The starting design is a nanobody that, in the model, lays its CDR2 loop across a patch of strands on a manganese transport transcriptional regulator from Euryarchaeota, while CDR3 rests against the neighboring helices. Every structure and affinity here is a prediction, with no experimental measurement behind it.

Target sequence: MDQNIYKLGQPKLFTDKMPKQDVEEYLEAILDIVNEKGLAKTTDIAQALGVSPSSVTEVIQRLNKNDLIFYEPYKGATLTEKGLKIANKIKRKHRLLEIFLGDYLKINSANIHKEACRMEHCISDEVTDALCKMMGGPSKCPCGKNIPKCDSDADCDICLRR

Starting nanobody: EVQLVESGGGLVQPGGSLRLSCVGSGRDLGDYDTGWYRQAPGQEPEFLARILRNGRTFYADSVKGRFTISRDLAKSTVYLQMDYLKPEDTAVYYCNALDYEDATIAWGQGTQVTVSS

The two are predicted to dock like this:
Amino acid sequence: MDQNIYKLGQPKLFTDKMPKQDVEEYLEAILDIVNEKGLAKTTDIAQALGVSPSSVTEVIQRLNKNDLIFYEPYKGATLTEKGLKIANKIKRKHRLLEIFLGDYLKINSANIHKEACRMEHCISDEVTDALCKMMGGPSKCPCGKNIPKCDSDADCDICLRR
Amino acid sequence: EVQLVESGGGLVQPGGSLRLSCVGSGRDLGDYDTGWYRQAPGQEPEFLARILRNGRTFYADSVKGRFTISRDLAKSTVYLQMDYLKPEDTAVYYCNALDYEDATIAWGQGTQVTVSS
């Protein structure tokens, strides 16, 4: 199997010692949990990612040190503004990829989420924006969830019209 | 969509106290995580405190024990009580509100706090 499909760009985006994919997966999971429950406990994160609570604690401490989350033991975690921006970029990639895989590539609906998860860490912002334009600037994924707007620092005509 | 207005800033002597207010309109602040930041001239913004929708709070180490975030949801207002103020606390203070669903961050216009003899 070609492992390059799963590798993130090097060097790491926001931490000295964490792969980009690990940072993105954790922040995306935390965003989902916080959006649903208001606060992300280590057990919720462990369950969402299918990893041990001790692994979660190690990563969470590093994310906190890098100002990507607010975390205190026994209180749980939520996102900083910086962490929210990263999580939303990945969420946007995920949801645009789901539309592409489902509507354009006709991938079996049971596999769309899994395939989007595989791809979201590997595509650039440029490819993502091109996909968005090609698909007509969709505002919602097939599951009915909102697709986050492109980076708030960019004036994207499609996002501005949404 | 939520609009934020800070108030309560001013001139205070070192060792003094001040309470900042952040009033939200358009939407109920109880639906948002809200926080306080400050920015001195030529500096990057510094996180101070956050209060979550569920009422839990987080503080920067630099202000823990001196600053307290609280809220009155009936007034759609978040407060920052600042005690034992130092000249280093001189800055423009901003509140914000985070909407995790839409990934938007609303900011207020800021209120000046000056700690000086």
């Amino acid at each position: 199997m070609d492992q390059n499909i799963y590798k993130l760009g090097q060097p790491k985006l926001f931490t000295d010692k964490m792969p980009k994919q690990d940072v993105e997966e954790y922040l995306e999971a935390i965003l989902d949990i916080v959006n649903e429950k208001g606060l992300a406990k280590t057990t919720d994160i462990a369950q969402a990612l299918g990893v041990s609570p001790s692994s979660v604690t190690e990563v969470i401490q590093r994310l906190n040190k890098n100002d990507l989350i607010f975390y205190e033991p026994y209180k749980g975690a939520t996102l900083t503004e910086k962490g929210l921006k990263i999580a939303n970029k990945i969420k946007r990639k995920h949801r645009l990829l789901e539309i592409f895989l489902g509507d354009y590539l006709k991938i079996n609906s049971a596999n769309i989420h899994k395939e989007a998860c595989r791809m979201e860490h590997c595509i650039s912002d440029e490819v993502t924006d091109a996909l968005c334009k090609m698909m007509g600037g969709p505002s919602k994924c097939p599951c009915g969830k909102n697709i986050p707007k492109c980076d708030s620092d960019a004036d994207c005509d499609i996002c501005l019209r949404r | 969509e939520v609009q934020l207005v800070e108030s309560g800033g001013g001139l205070v002597q070192p060792g003094g106290s001040l309470r900042l207010s952040c009033v939200g309109s358009g939407r109920d602040l109880g639906d948002y995580d809200t926080g306080w930041y400050r920015q001195a001239p030529g500096q990057e913004p510094e996180f101070l405190a956050r209060i979550l929708r569920n009422g839990r709070t987080f503080y920067a180490d630099s202000v823990k024990g001196r600053f307290t975030i609280s809220r009155d949801l009936a007034k759609s207002t978040v407060y920052l009580q600042m005690d034992y103020l130092k000249p280093e606390d001189t800055a423009v203070y901003y509140c914000n509100a985070l909407d995790y669903e839409d990934a938007t961050i609303a900011w207020g216009q800021g209120t000046q706090v000056t700690v000086s003899s």

Positions are counted straight along each chain, without an antibody numbering scheme. In CDR2, the binder's F58 lies against target L39, F70, Y71 and E72, and its R50 forms a salt bridge with target E81. In CDR3, Y100 nestles among target L31, V34, L79 and L84. Every edit below is to the binder.

What happens when both loops change at once? The first design takes R to L at position 50, L to Y at 52, F to E at 58 and L to Y at 98, and predicted affinity decreases sharply. The model finds no reliable pose. Losing the salt bridge and replacing the F58 ring with a charge near target E72 are both plausible costs, but their effects cannot be separated.

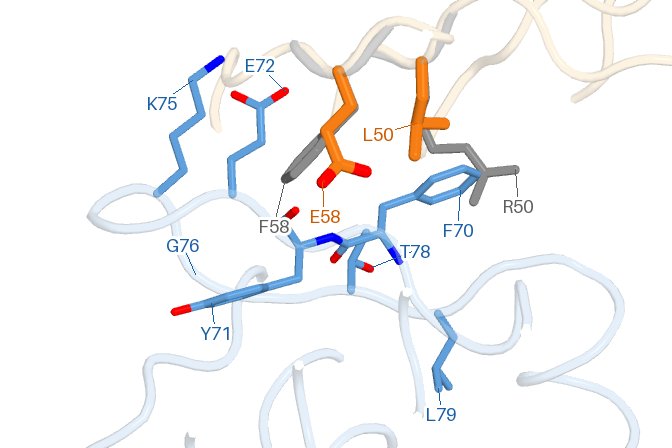
F58E and R50L laid onto the earlier pose near target F70, E72 and L79, with old side chains gray, new ones orange and target residues blue. In every panel, a dashed line is a polar contact in that particular model; the description keeps to bonds found in a majority of the models.

How do bulkier side chains fare? With N to F at position 54, E to Y at 101, A to Q at 103 and I to R at 105, there is a large decrease in predicted affinity. The original CDR3 residues met target N35, E81, L84 and N88. Crowding along those helices is possible, though the pose is too uncertain to tell.

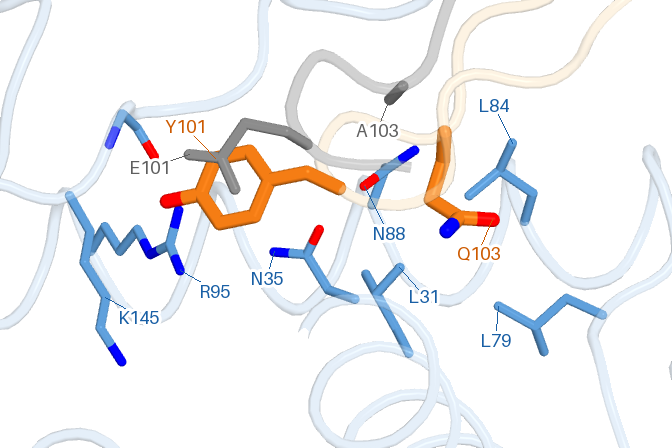
A103Q and E101Y laid onto the earlier pose near target N35, L84 and N88.

Does the charge at position 102 matter? Changing D to N at position 102, in CDR3, leaves predicted affinity about the same. Both side chains hydrogen-bond to target N146, so a neutral amide seems to serve as well as the acid. The starting design stays.

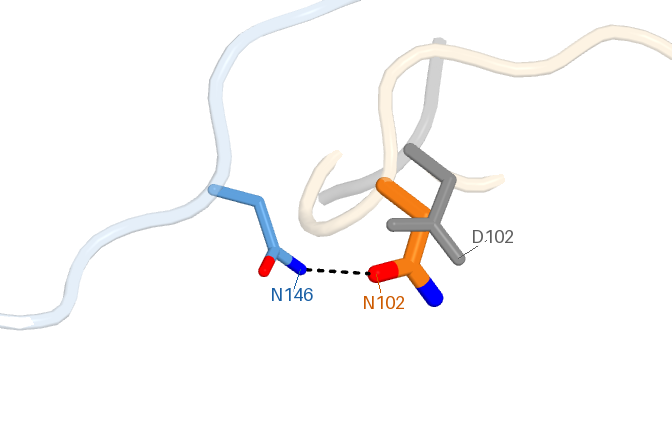
D102N beside target N146.

What about a short, nonpolar residue in CDR2? Predicted affinity decreases with R to V at position 53. The arginine hydrogen-bonded to the backbone of target V34, which a valine side chain cannot do, and the model no longer places the binder with confidence.

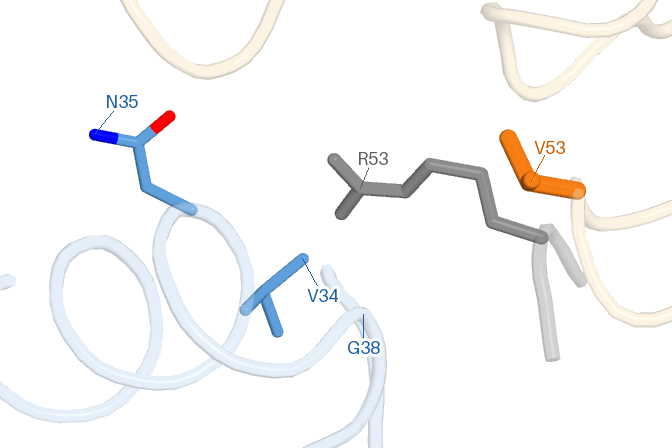
R53V near target V34, N35 and G38.

And a lysine in the same place? R to K at position 53 makes little difference to predicted affinity, and is not kept. Lysine also loses the bond to target V34 and makes no lasting contact. That bond therefore looks dispensable, and a long, charged side chain may simply suit this spot better than valine.

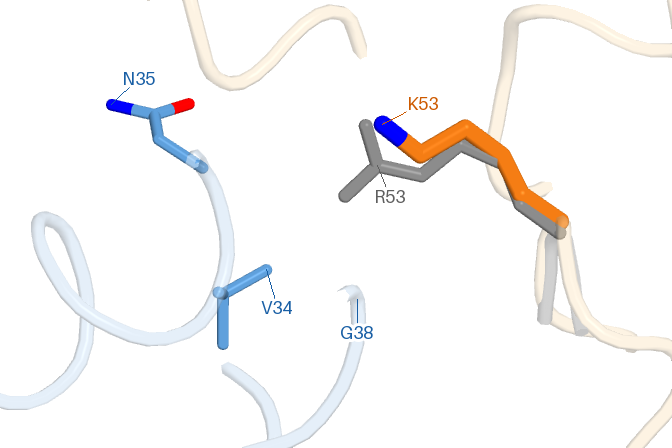
R53K near target V34, N35 and G38.

What if the loops trade rings and charges? This design combines L to M at position 52, R to F at 53, L to F at 98 and Y to R at 100, and predicted affinity decreases steeply. No dependable pose emerges. Putting a charge into the greasy pocket that held Y100 is a likely cause, although the other edits could contribute.

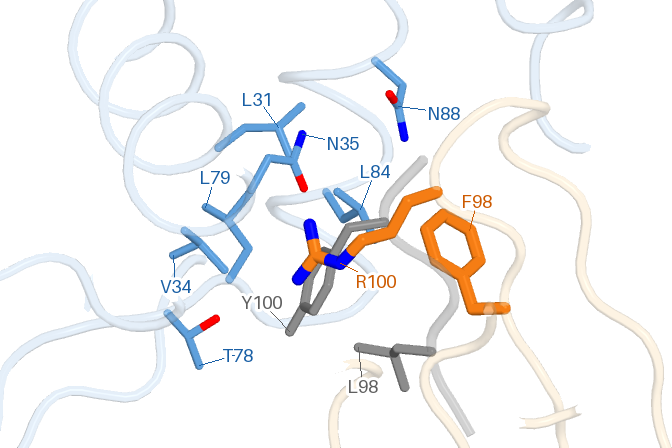
Y100R and L98F near target L31, V34, L79 and L84.

How does a ring do at position 56? With R to Y at position 56, in CDR2, predicted affinity increases, making this the best design so far. Tyrosine keeps arginine's contacts with target L39 and K75 but gives up a hydrogen bond to the K75 backbone. A flat, neutral ring may fit better against a leucine and a lysine than another positive charge does.

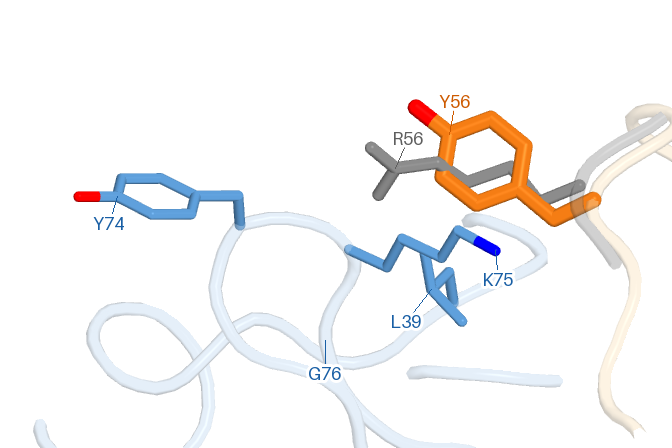
R56Y beside target L39 and K75.

What do similar residues do alongside a reversal? The edits are R to K at position 53, Y back to R at 56, F to Y at 58 and E to D at 101, and predicted affinity decreases greatly. The pose becomes uncertain. The design gives up Y56, adds a hydroxyl to the ring lying on target F70 and shortens the residue touching target N35, but no single edit can be blamed.

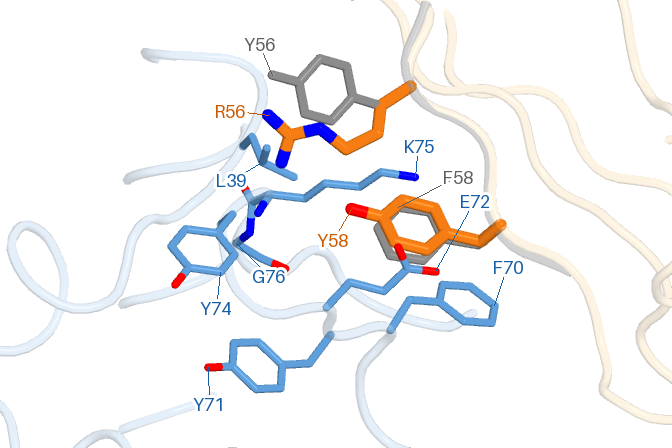
F58Y and Y56R laid onto the earlier pose near target L39, F70, E72 and K75.

What does a small residue do in place of the salt bridge? R to T at position 50 increases predicted affinity and joins Y56 in the best design so far. Threonine still touches target F70, but the links from this position to target E81 and the L79 backbone disappear, as do some contacts elsewhere. The contacts do not explain the gain, though a large charged side chain may be costly to bury here.

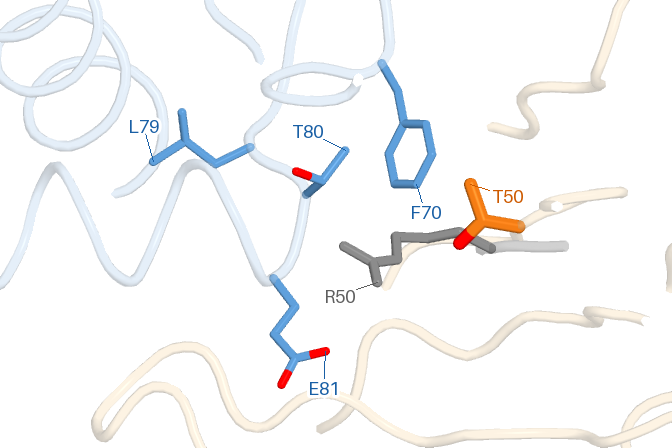
R50T near target F70, L79 and E81.

What if that arginine returns in different company? T to R at position 50, Y to F at 56, A to G at 103 and I to T at 105 together leave predicted affinity essentially unchanged, so none is kept. The salt bridge to target E81 returns, binder Y37 and N96 bond to the same glutamate, and F56 touches target L39 and K75. Meanwhile, the smaller residues at 103 and 105 only graze the helix, so gains and losses may cancel.

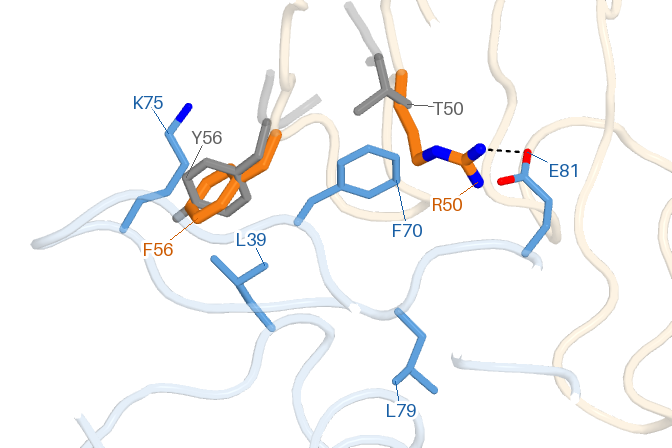
T50R and Y56F near target L39, F70, K75 and E81.

What does a large side chain do at position 103? A to F at position 103 produces a large decrease in predicted affinity. Alanine touched target L84, whereas phenylalanine reaches L31, N88, K91, N146 and P148. The wider contact does not account for the result, and fitting the ring may strain CDR3 in this design.

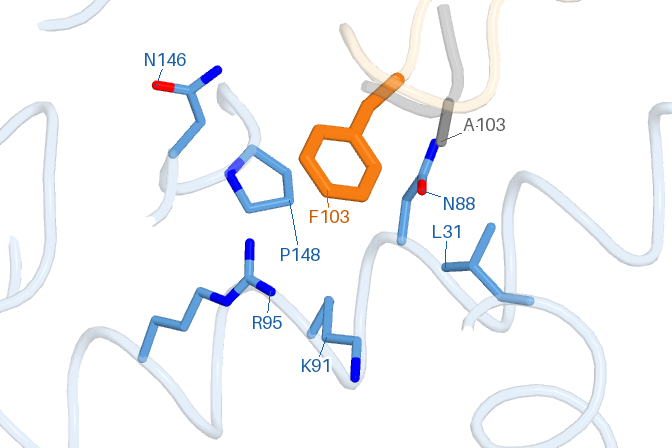
A103F near target L31, N88, K91 and P148, with the old binder laid onto the new pose.

Do edits around the edge of the interface register? With T to V at position 34, T to Q at 57, T to S at 104 and I to V at 105, predicted affinity increases, and all four enter the best design so far. Binder positions 34 and 104 make no lasting contact, 57 keeps its backbone bond to target K75, and 105 still touches target E81. Binder A103 gains a contact with target K85, but so little changes that the cause remains unclear.

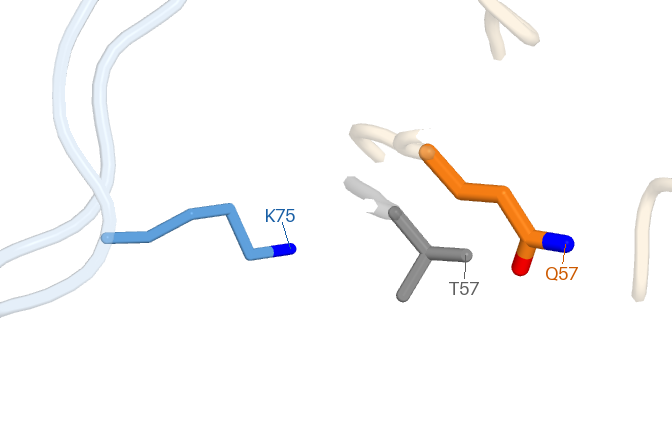
T57Q beside target K75.

What about the neighbor of F58? Predicted affinity holds steady after Y to V at position 59. Either residue only brushes target E72, which suggests this side chain contributes little. The tyrosine stays.

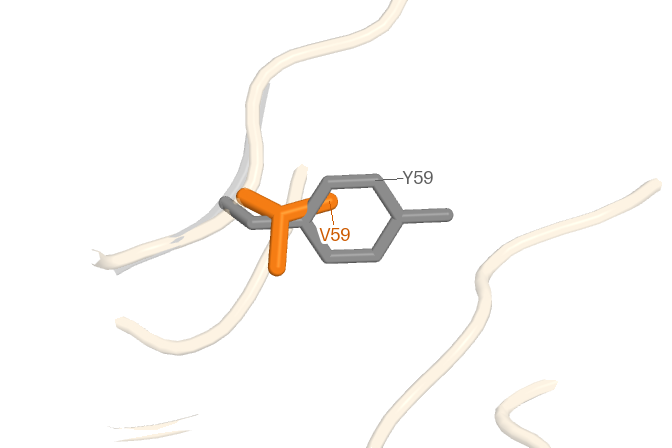
Y59V, with no target residue close enough to be drawn.

Can a hydroxyl stand in for a whole tyrosine? Y to S at position 100 decreases predicted affinity by a wide margin, leaving no trustworthy pose. Tyrosine filled the space among target L31, V34, L79 and L84 while hydrogen-bonding to T78 and the L79 backbone. Serine is probably too short for either job.

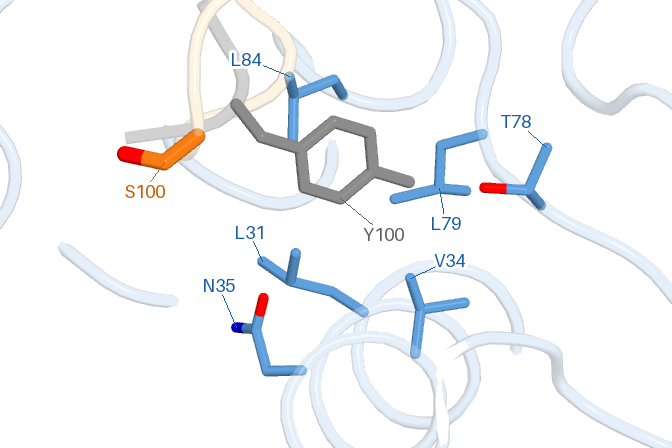
Y100S laid onto the earlier pose near target L31, V34, T78, L79 and L84.

How do previously tried edits behave in a new setting? This design has D to T at position 33, R to K at 53, A to F at 103 and V back to I at 105, and predicted affinity increases, so all four are kept. The pose shifts, and F103 now meets target L31, L84, N88, K91 and P148. Binder I105 reaches target K85 as well as E81, and framework W107 bonds to E81, while T33 and K53 make no lasting contact. The ring that was costly alone is accommodated here, perhaps because of the shift, but no one edit can take the credit.

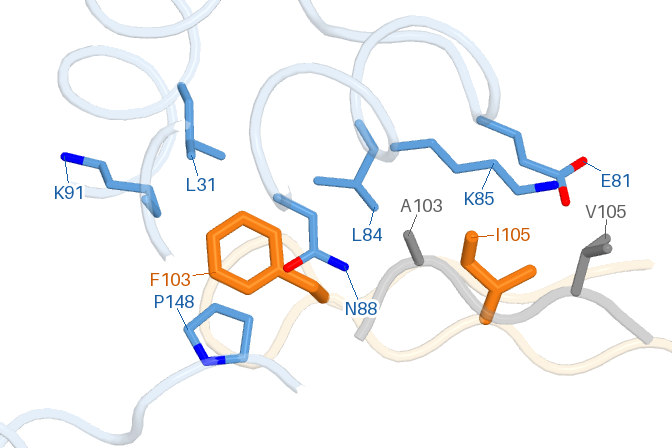
A103F and V105I near target L31, E81, L84, K85, N88 and K91.

This last design is the best overall, with a confidently modelled interface and a predicted affinity far above the start. It carries T33, V34, T50, K53, Y56, Q57, F103 and S104.

Final nanobody: EVQLVESGGGLVQPGGSLRLSCVGSGRDLGDYTVGWYRQAPGQEPEFLATILKNGYQFYADSVKGRFTISRDLAKSTVYLQMDYLKPEDTAVYYCNALDYEDFSIAWGQGTQVTVSS

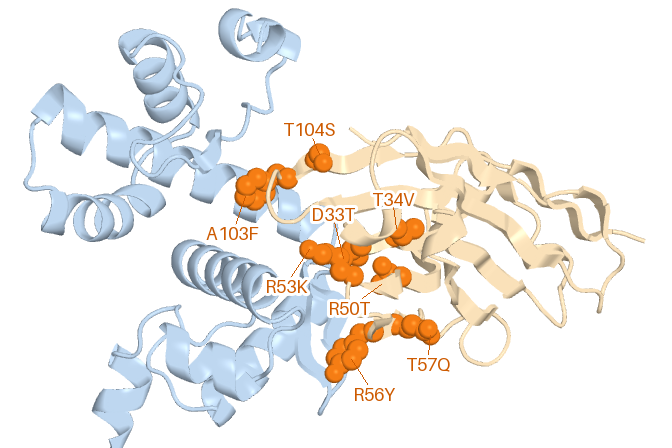
The final complex, with the target pale blue, the binder pale orange and the side chains that differ from the start as orange spheres.

So what does this target want? The predictions favor a tyrosine at binder position 100, filling the nonpolar pocket and hydrogen-bonding to target T78 and L79. Over the strands, they favor a ring at 56 against target L39 and a small threonine at 50 against target F70. Binder F47, L52 and F58 add nonpolar cover and K64 pairs with target E72, though none of these is tested alone. Along the helices, binder L98, I105 and W107 gather around target E81, and F103 fits only in the final combination.

The predictions argue against shrinking Y100, putting valine at 53, or adding a bulky residue at 103 without regard to its surroundings. They also caution against choosing by contacts alone, since predicted affinity here can increase when a salt bridge goes and decrease when a side chain touches more of the target.